A tyrosine in a loop of the target, a DUF5679 domain-containing protein from Bacillota, lay against both the heavy and the light chain of the starting antibody Fv. All structures and effects on binding described here came from computation rather than measurement.

Target sequence: MEAYKKWTAIPKESRKKIMSNVYCVNCSDAVTITNFTVKNDAYGILLKGECRTCGGRVARLVEMV

Starting antibody: VH: EVQLVESGGGLVQPGGSLRLSCAASGFTFSNYFMHWVRQAPGKGLEWVAGINPKSGRTYYADSVKGRFTISADTSKNTAYLQMNSLRAEDTAVYYCARLEKNGYHSFAYWGQGTLVTVSS VL: DIQMTQSPSSLSASVGDRVTITCRASQDVDDLLAWYQQKPGKAPKLLISWAYRLQSGVPSRFSGSGSGTDFTLTISSLQPEDFATYYCQQGDDLPYTFGQGTKVEIK

Here is the predicted structure of the unmutated complex.
């Protein structure tokens, strides 16, 4: 299944929580991911994008079947 | 401070069984995948198995599928590796390891290792 | 499985030398590439994650570069404590796979 379809199958409220709870090493905190792509990952899907606060690279794993 | 402490290694005959334990502390155990990585004497590193303690999902290298079972007990902050039908090629130091972050796919934390020797 | 080919397998260098170790993946692993240092009798220590990102507490003489299939670990000025074996590891797909290691010996 295409990674984007897996992502959009997640309820909107859950997607918002995931997007706003992404660890940024530069900020040492949870941040909002922006300008991200969704790719298939061995554990499910991986969001890869930018920290809204510092612009640094961030990623968030979403485990699924 | 993150700490991982392995135990349960020893000498076992081919076809035998051992159970390894990895006691974890210094982090919210259920939030991080736990892994086993092994190293045969004088050789490189080989990933063996992983588990997400929150979901209970497990992942295995082909070389151990059907013989090894990874599990986790979140009430004890402990991961386990049940090793059955052991072979000489399973002889290695077994490390418990945790990813830096689940999506970063790099092992930031390691235990001291526990030696498993499979020999007649 | 993604094969990781590391070179050289061993090298000898003097304190102060610039040391370069390469790692090649059998397929594109994006930037999901880590470097480890391992000393005899010890667990591996993560030096670099995401091809470039230096771990906390790791000296700035260590650096990583590359993306896709070709990656490099550089030690800009080798120190006596850098005598160790170095491994690369891809994190793009399971099974996670490691290079065969590069043993760095000090002349």
């Amino acid at each position: 299944m295409e990674a984007y379809k897996k992502w959009t199958a997640i309820p909107k409220e859950s997607r918002k929580k995931i997007m706003s709870n992404v660890y940024c090493v530069n900020c040492s905190d949870a941040v909002t991911i922006t300008n991200f792509t969704v790719k298939n990952d061995a554990y499910g899907i991986l969001l890869k994008g930018e920290c809204r606060t510092c612009g640094g690279r961030v990623a968030r794993l979403v485990e699924m079947v | 401070e993150v700490q991982l402490v392995e135990s349960g290694g020893g000498l076992v005959q081919p076809g035998g069984s051992l159970r390894l334990s990895c006691a974890a502390s210094g982090f919210t155990f259920s939030n991080y995948f736990m892994h086993w990585v092994r190293q045969a004497p004088g050789k490189g590193l080989e990933w063996v198995a992983g588990i997400n303690p929150k979901s209970g999902r497990t992942y295995y290298a082909d070389s151990v599928k059907g013989r090894f079972t990874i599990s986790a007990d979140t009430s004890k902050n402990t991961a386990y590796l049940q090793m059955n039908s052991l072979r000489a090629e399973d002889t290695a130091v077994y490390y418990c390891a945790r990813l830096e972050k689940n999506g970063y796919h790099s092992f930031a934390y390691w235990g001291q290792g526990t030696l498993v020797t499979v020999s007649s | 499985d993604i094969q990781m080919t590391q070179s050289p397998s061993s090298l000898s260098a003097s304190v102060g030398d610039r040391v370069t170790i390469t790692c090649r993946a059998s397929q594109d692993v994006d930037d999901l590439l880590a470097w480890y240092q391992q000393k005899p009798g010890k667990a591996p220590k993560l030096l670099i994650s995401w091809a470039y990102r230096l771990q906390s507490g790791v000296p700035s003489r260590f650096s990583g570069s590359g993306s896709g299939t070709d990656f490099t670990l550089t030690i800009s000025s080798l120190q006596p404590e850098d005598f160790a074996t170095y491994y690369c590891q891809q994190g793009d797909d399971l099974p996670y796979t490691f290079g065969q290691g590069t043993k760095v010996e000090i002349k």

Besides this tyrosine, Tyr43, the site included basic strand residues (Lys39, Lys48, Arg57), the acidic Glu63 and a largely nonpolar patch around Ala59 and Leu61. Each chain is numbered sequentially; antibody residues are marked heavy or light, and all others belong to the target. The parent sequence was always the best design so far.

## Heavy 33 and 103

Relative to the starting sequence, heavy F33Y with G103P was predicted to favor complex formation. In CDR-H1, heavy Tyr33 stayed against Tyr43 and Glu63, lost Leu61 and gained a hydrogen bond to Glu63, as its hydroxyl allows. Heavy Pro103 only grazed the target but may have stiffened CDR-H3. Their contributions could not be separated, and both entered the parent sequence.

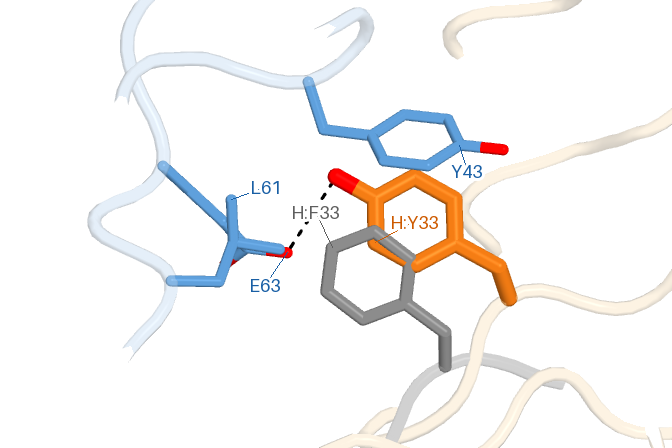
Heavy F33Y beside Tyr43, Leu61 and Glu63, with the old side chain gray, the new one orange and target residues blue. Here and below, any dashes link polar atoms that lie close in one sampled model; the text follows the consensus of the predictions, so the two can differ.

## Light 96

Under light Y96H, predicted affinity held steady. Histidine at this CDR-L3 position packed and hydrogen-bonded with Tyr43 as tyrosine had, suggesting that either polar ring served. The parent sequence was kept.

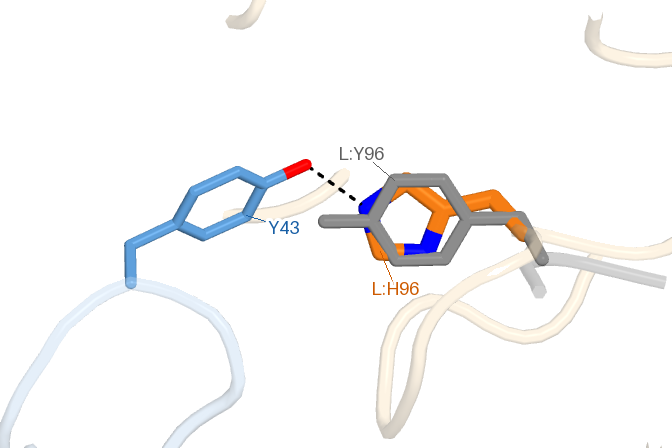
Light Y96H beside Tyr43.

## Heavy 99 and 104, light 92 and 96

With heavy L99F and Y104T and light D92R and Y96H, affinity was expected to rise. Heavy Phe99 and light His96 maintained the contacts with Tyr43, and neither residue at heavy 104 made a steady contact. Light Arg92 gave up a salt bridge to Lys39, while heavy Lys101 gained one to Glu63. Aromatic packing by heavy Phe99 may have helped, although it was not isolated. All four mutations were carried forward.

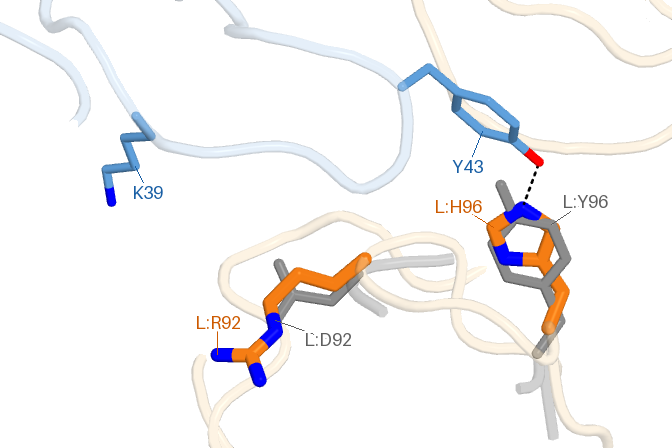
Light Y96H and D92R near Lys39 and Tyr43.

## Light 31

When light D31Y was introduced, predicted binding weakened sharply, and no reliable complex was modelled. The CDR-L1 aspartate had formed a salt bridge with Lys48, which a bulky, neutral ring could not replace. The mutant was discarded.

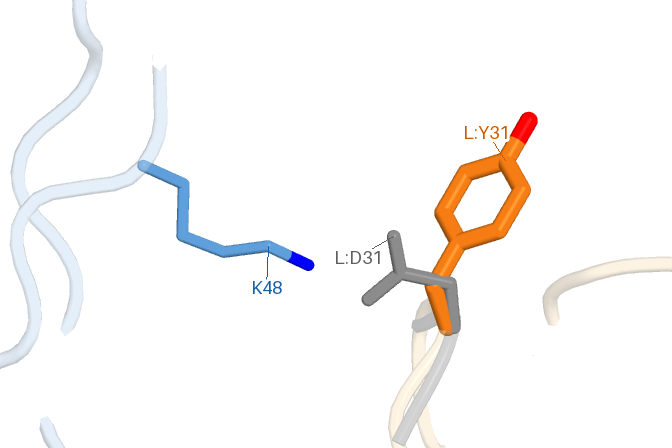
Light D31Y near Lys48, overlaid on the parent pose.

## Light 52

Relative to the parent sequence, light Y52F seemed to leave modelled complex formation unaffected. Both rings packed against Arg57 from CDR-L2, so the hydroxyl appeared dispensable. Tyrosine was retained.

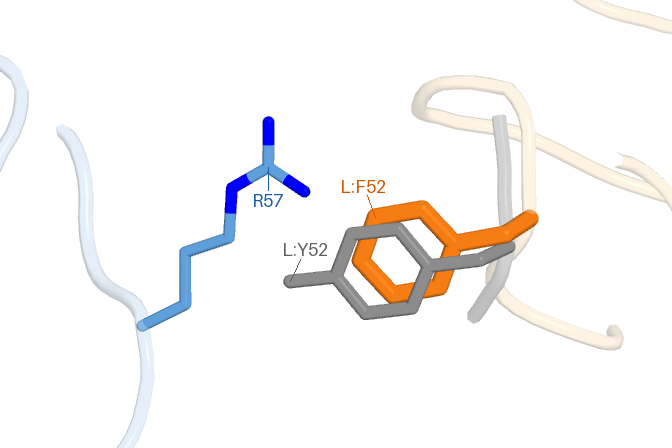
Light Y52F beside Arg57.

## Heavy 52, light 31, 50 and 96

Under heavy N52S with light D31E, W50I and H96Y, predicted affinity fell steeply, leaving no dependable pose. Light Trp50 had covered Arg57, Val58 and Ala59, a stretch probably too broad for isoleucine, and glutamate lengthened the side chain that had paired with Lys48. Heavy Asn52 had only brushed Glu63, and tyrosine had served earlier at light 96. No single cause could be assigned, and all four were dropped.

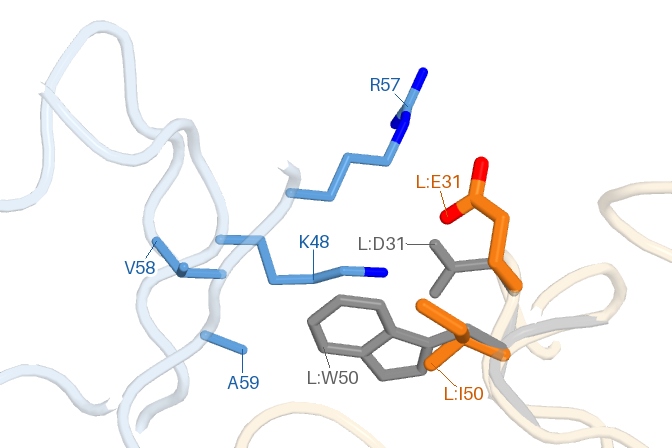
Light W50I and D31E near Lys48, Arg57, Val58 and Ala59, overlaid on the parent pose.

## Heavy 57

With heavy R57K, affinity was expected to remain about the same. The CDR-H2 arginine had only skimmed Met64 and Val65, so little was apparently lost when lysine made no steady contact. Arginine stayed.

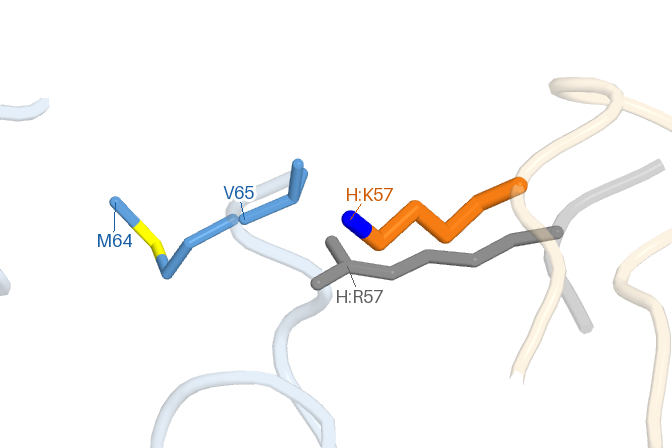
Heavy R57K near Met64 and Val65.

## Heavy 101

When heavy K101R was introduced, predicted binding improved. The lysine in CDR-H3 had paired with Glu63, whereas arginine packed against Tyr23, where its flat guanidinium group plausibly suited the ring. Heavy Ser55 and Tyr59 gained hydrogen bonds to Glu63, and heavy Tyr33 exchanged packing on Glu63 for Leu61. This mutant became the parent sequence.

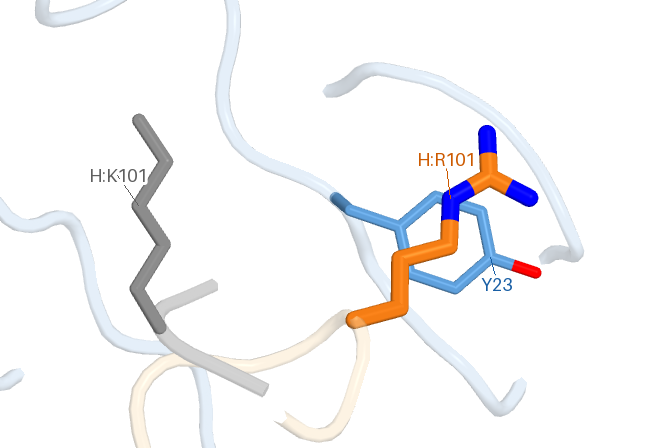
Heavy K101R beside Tyr23, with the old binder overlaid on the new pose.

## Heavy 101, light 30, 32 and 93

Relative to the parent sequence, heavy R101Y with light D30Y, L32K and D93Y was predicted to disfavor complex formation strongly, and no credible pose emerged. Light Asp30 had bridged Lys39 and Lys48; removing it while adding a lysine nearby probably spoiled the charge match. Replacing heavy Arg101 at Tyr23, or light Asp93 near Ala42, may also have contributed. None was kept.

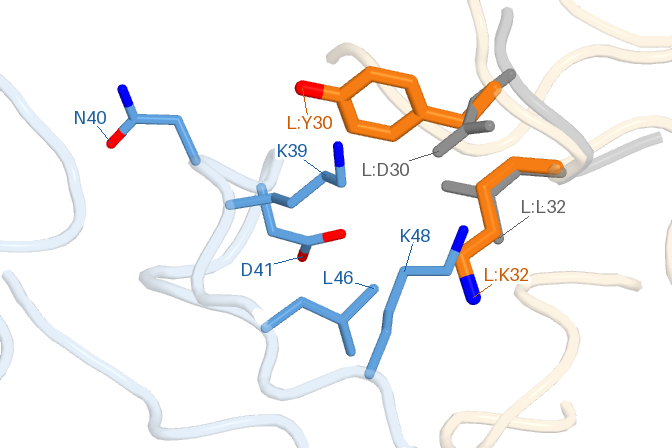
Light D30Y and L32K near Lys39, Asn40, Asp41, Leu46 and Lys48.

## Light 31 revisited

Under light D31Q, predicted affinity dropped greatly, and the complex could not be placed reliably. Aspartate had now paired with both Lys48 and Arg57. Since polar glutamine failed as tyrosine had, the position appeared to need negative charge, a short side chain or both. Aspartate remained.

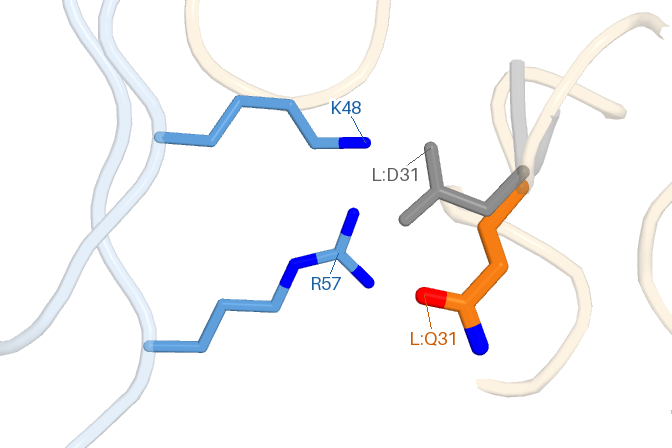
Light D31Q near Lys48 and Arg57, overlaid on the parent pose.

## Heavy 103

With heavy P103F, affinity was expected to hold steady. Proline had by now settled against Leu46, Ala59, Arg60 and Leu61, and phenylalanine retained all but Leu46. The patch seemed to accept either nonpolar ring, and proline was kept.

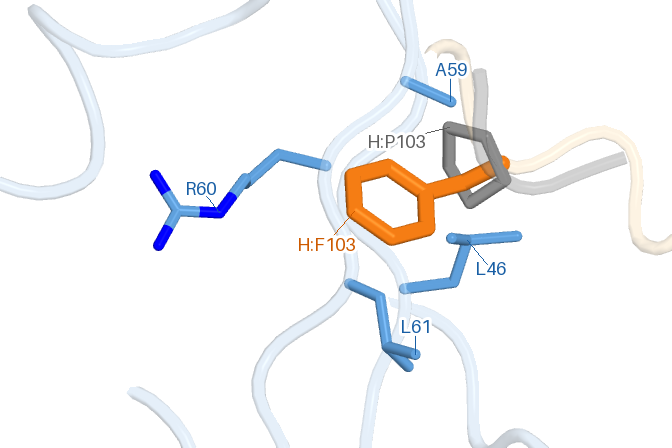
Heavy P103F against Leu46, Ala59, Arg60 and Leu61.

## Light 94

When light L94N was introduced, predicted binding weakened severely, with no trustworthy pose. The CDR-L3 leucine had packed against Ala42 and Tyr43, a surface probably ill suited to a polar amide. The mutant was rejected.

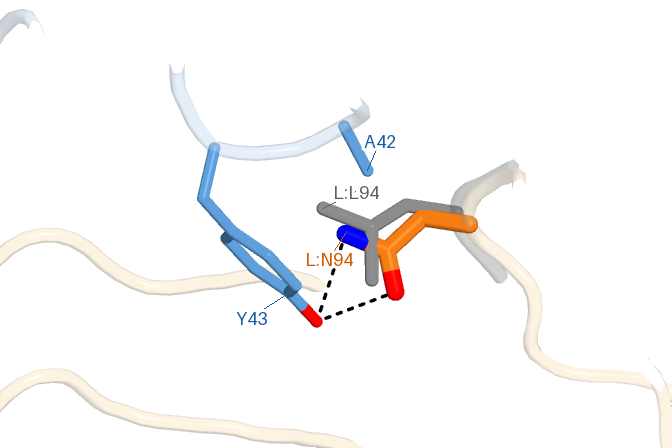
Light L94N beside Ala42 and Tyr43.

## Heavy 59 and light 94

Relative to the parent sequence, heavy Y59S with light L94S strongly disfavored the modelled complex, whose arrangement became uncertain. Both original residues had packed against Tyr43, and heavy Tyr59 had also hydrogen-bonded to Glu63. Serines were presumably too small to preserve this enclosure, and neither was adopted.

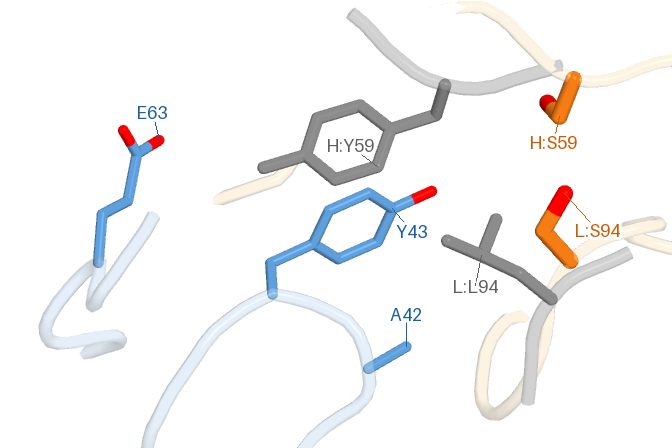
Light L94S and heavy Y59S near Ala42, Tyr43 and Glu63.

## Heavy 99 and 101, light 92 and 94

Under heavy F99I and R101I with light R92D and L94W, predicted affinity fell far, and no convincing pose was found. Two residues lining Tyr43 changed shape, and the arginine against Tyr23 was removed, while light 92 merely regained its original aspartate. Tryptophan may have crowded Ala42 and Tyr43, but the effects were confounded. The parent sequence stood.

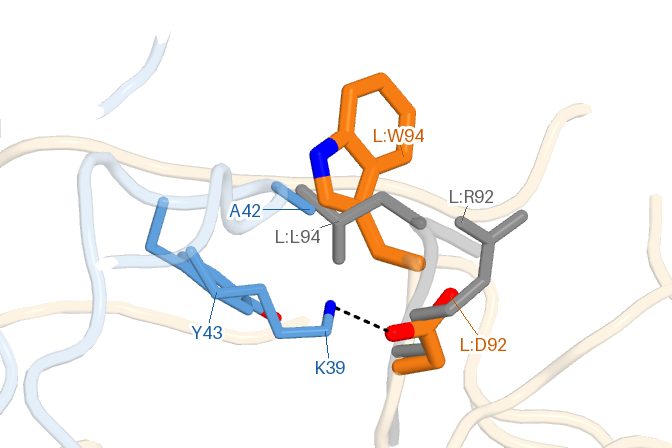
Light L94W and R92D near Lys39, Ala42 and Tyr43.

## Heavy 33

With heavy Y33V, affinity was expected to fall substantially. Valine still touched Tyr43 but did not reach Leu61, and heavy Ser55 and Tyr59 lost their hydrogen bonds to Glu63. The ring thus appeared to support neighboring contacts as well as its own, and it was retained.

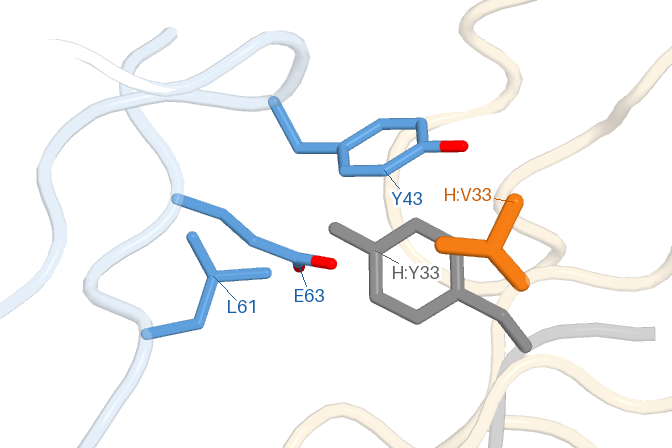
Heavy Y33V near Tyr43, Leu61 and Glu63.

## Light 53 and 93

When light R53I and D93N were introduced, predicted binding weakened greatly. The original residues had only grazed Val25 and Ala42, respectively, so their direct contacts did not explain the loss. Farther away, heavy Arg101 gained contacts with Leu61 and Glu63, while heavy Tyr33 left Leu61 and heavy Ser55 and Tyr59 lost their bonds to Glu63. Both mutations were discarded.

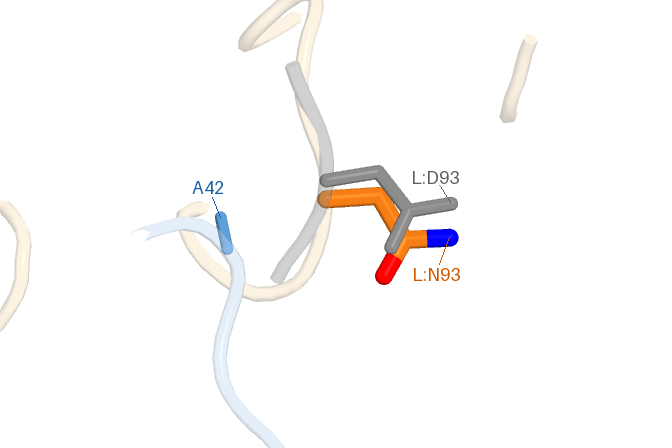
Light D93N beside Ala42.

## Heavy 52, 101 and 103, light 52

Relative to the parent sequence, heavy N52T, R101K and P103V with light Y52F were predicted to disfavor complex formation markedly. Heavy Lys101 and Val103 made no steady contacts, giving up their packing at Tyr23 and the Leu61 patch. Heavy Thr52 and light Phe52 touched Glu63 and Arg57, respectively, without the former hydrogen bonds, and light Trp50 lost packing on Arg57 and Val58. A few new contacts apparently could not compensate, and the mutant was set aside.

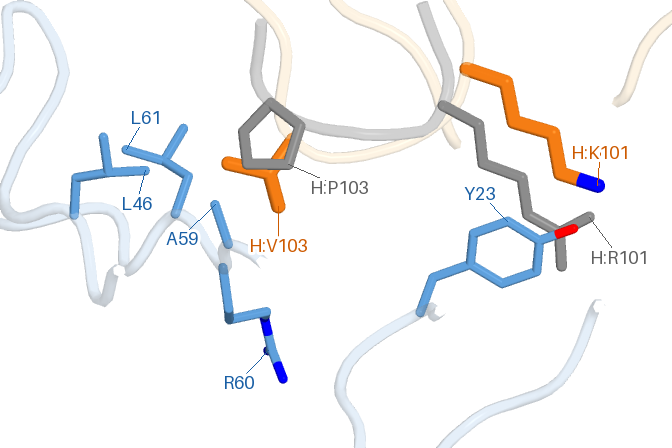
Heavy P103V and R101K near Tyr23, Leu46, Ala59, Arg60 and Leu61.

## Light 52 revisited

Under light Y52D, predicted affinity rose. A hydrogen bond to Arg57 became a salt bridge, and light Trp50 gained a backbone hydrogen bond to the same residue, although heavy Tyr59 lost its bond to Glu63. As phenylalanine had changed little here, the added charge probably accounted for the gain. The mutation was adopted.

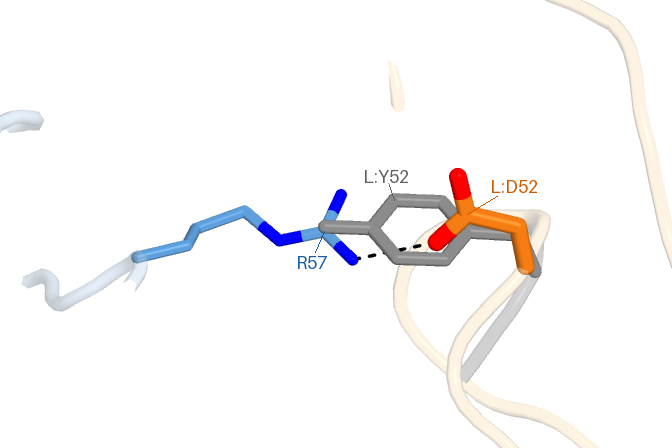
Light Y52D beside Arg57.

## What the target favored

The best design carried heavy F33Y, L99F, K101R, G103P and Y104T and light Y52D, D92R and Y96H. Its interface was modelled with confidence, and its predicted binding far exceeded that of the starting antibody.

Final sequence: VH: EVQLVESGGGLVQPGGSLRLSCAASGFTFSNYYMHWVRQAPGKGLEWVAGINPKSGRTYYADSVKGRFTISADTSKNTAYLQMNSLRAEDTAVYYCARFERNPTHSFAYWGQGTLVTVSS VL: DIQMTQSPSSLSASVGDRVTITCRASQDVDDLLAWYQQKPGKAPKLLISWADRLQSGVPSRFSGSGSGTDFTLTISSLQPEDFATYYCQQGRDLPHTFGQGTKVEIK

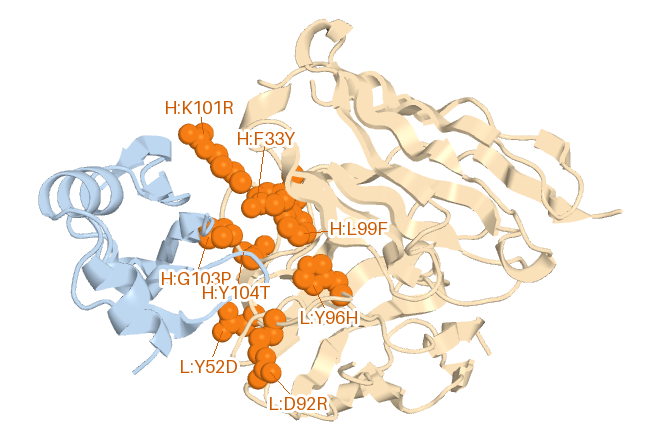
The final complex, with the target pale blue, the binder pale orange and side chains differing from the start as orange spheres.

The predictions favored enclosing Tyr43 with rings at heavy 33, 59, 99 and 105, leucine at light 94 and a hydrogen-bonding ring at light 96. They favored aspartates at light 30, 31 and 52 opposite Lys39, Lys48 and Arg57, with light Trp50 along the adjoining strand. Glu63 was met by hydrogen-bond donors at heavy 33, 52 and 55 and by heavy Arg57, for which lysine was tolerated. Tyr23 was best served by arginine at heavy 101, and the Leu61 patch by proline or phenylalanine at heavy 103.

The clearest changes to avoid, on these predictions, were neutralizing light 31, making light 94 polar and shrinking the ring at heavy 33. Even lightly contacting positions, such as light 53 and 93 when mutated together, could not be assumed safe to change.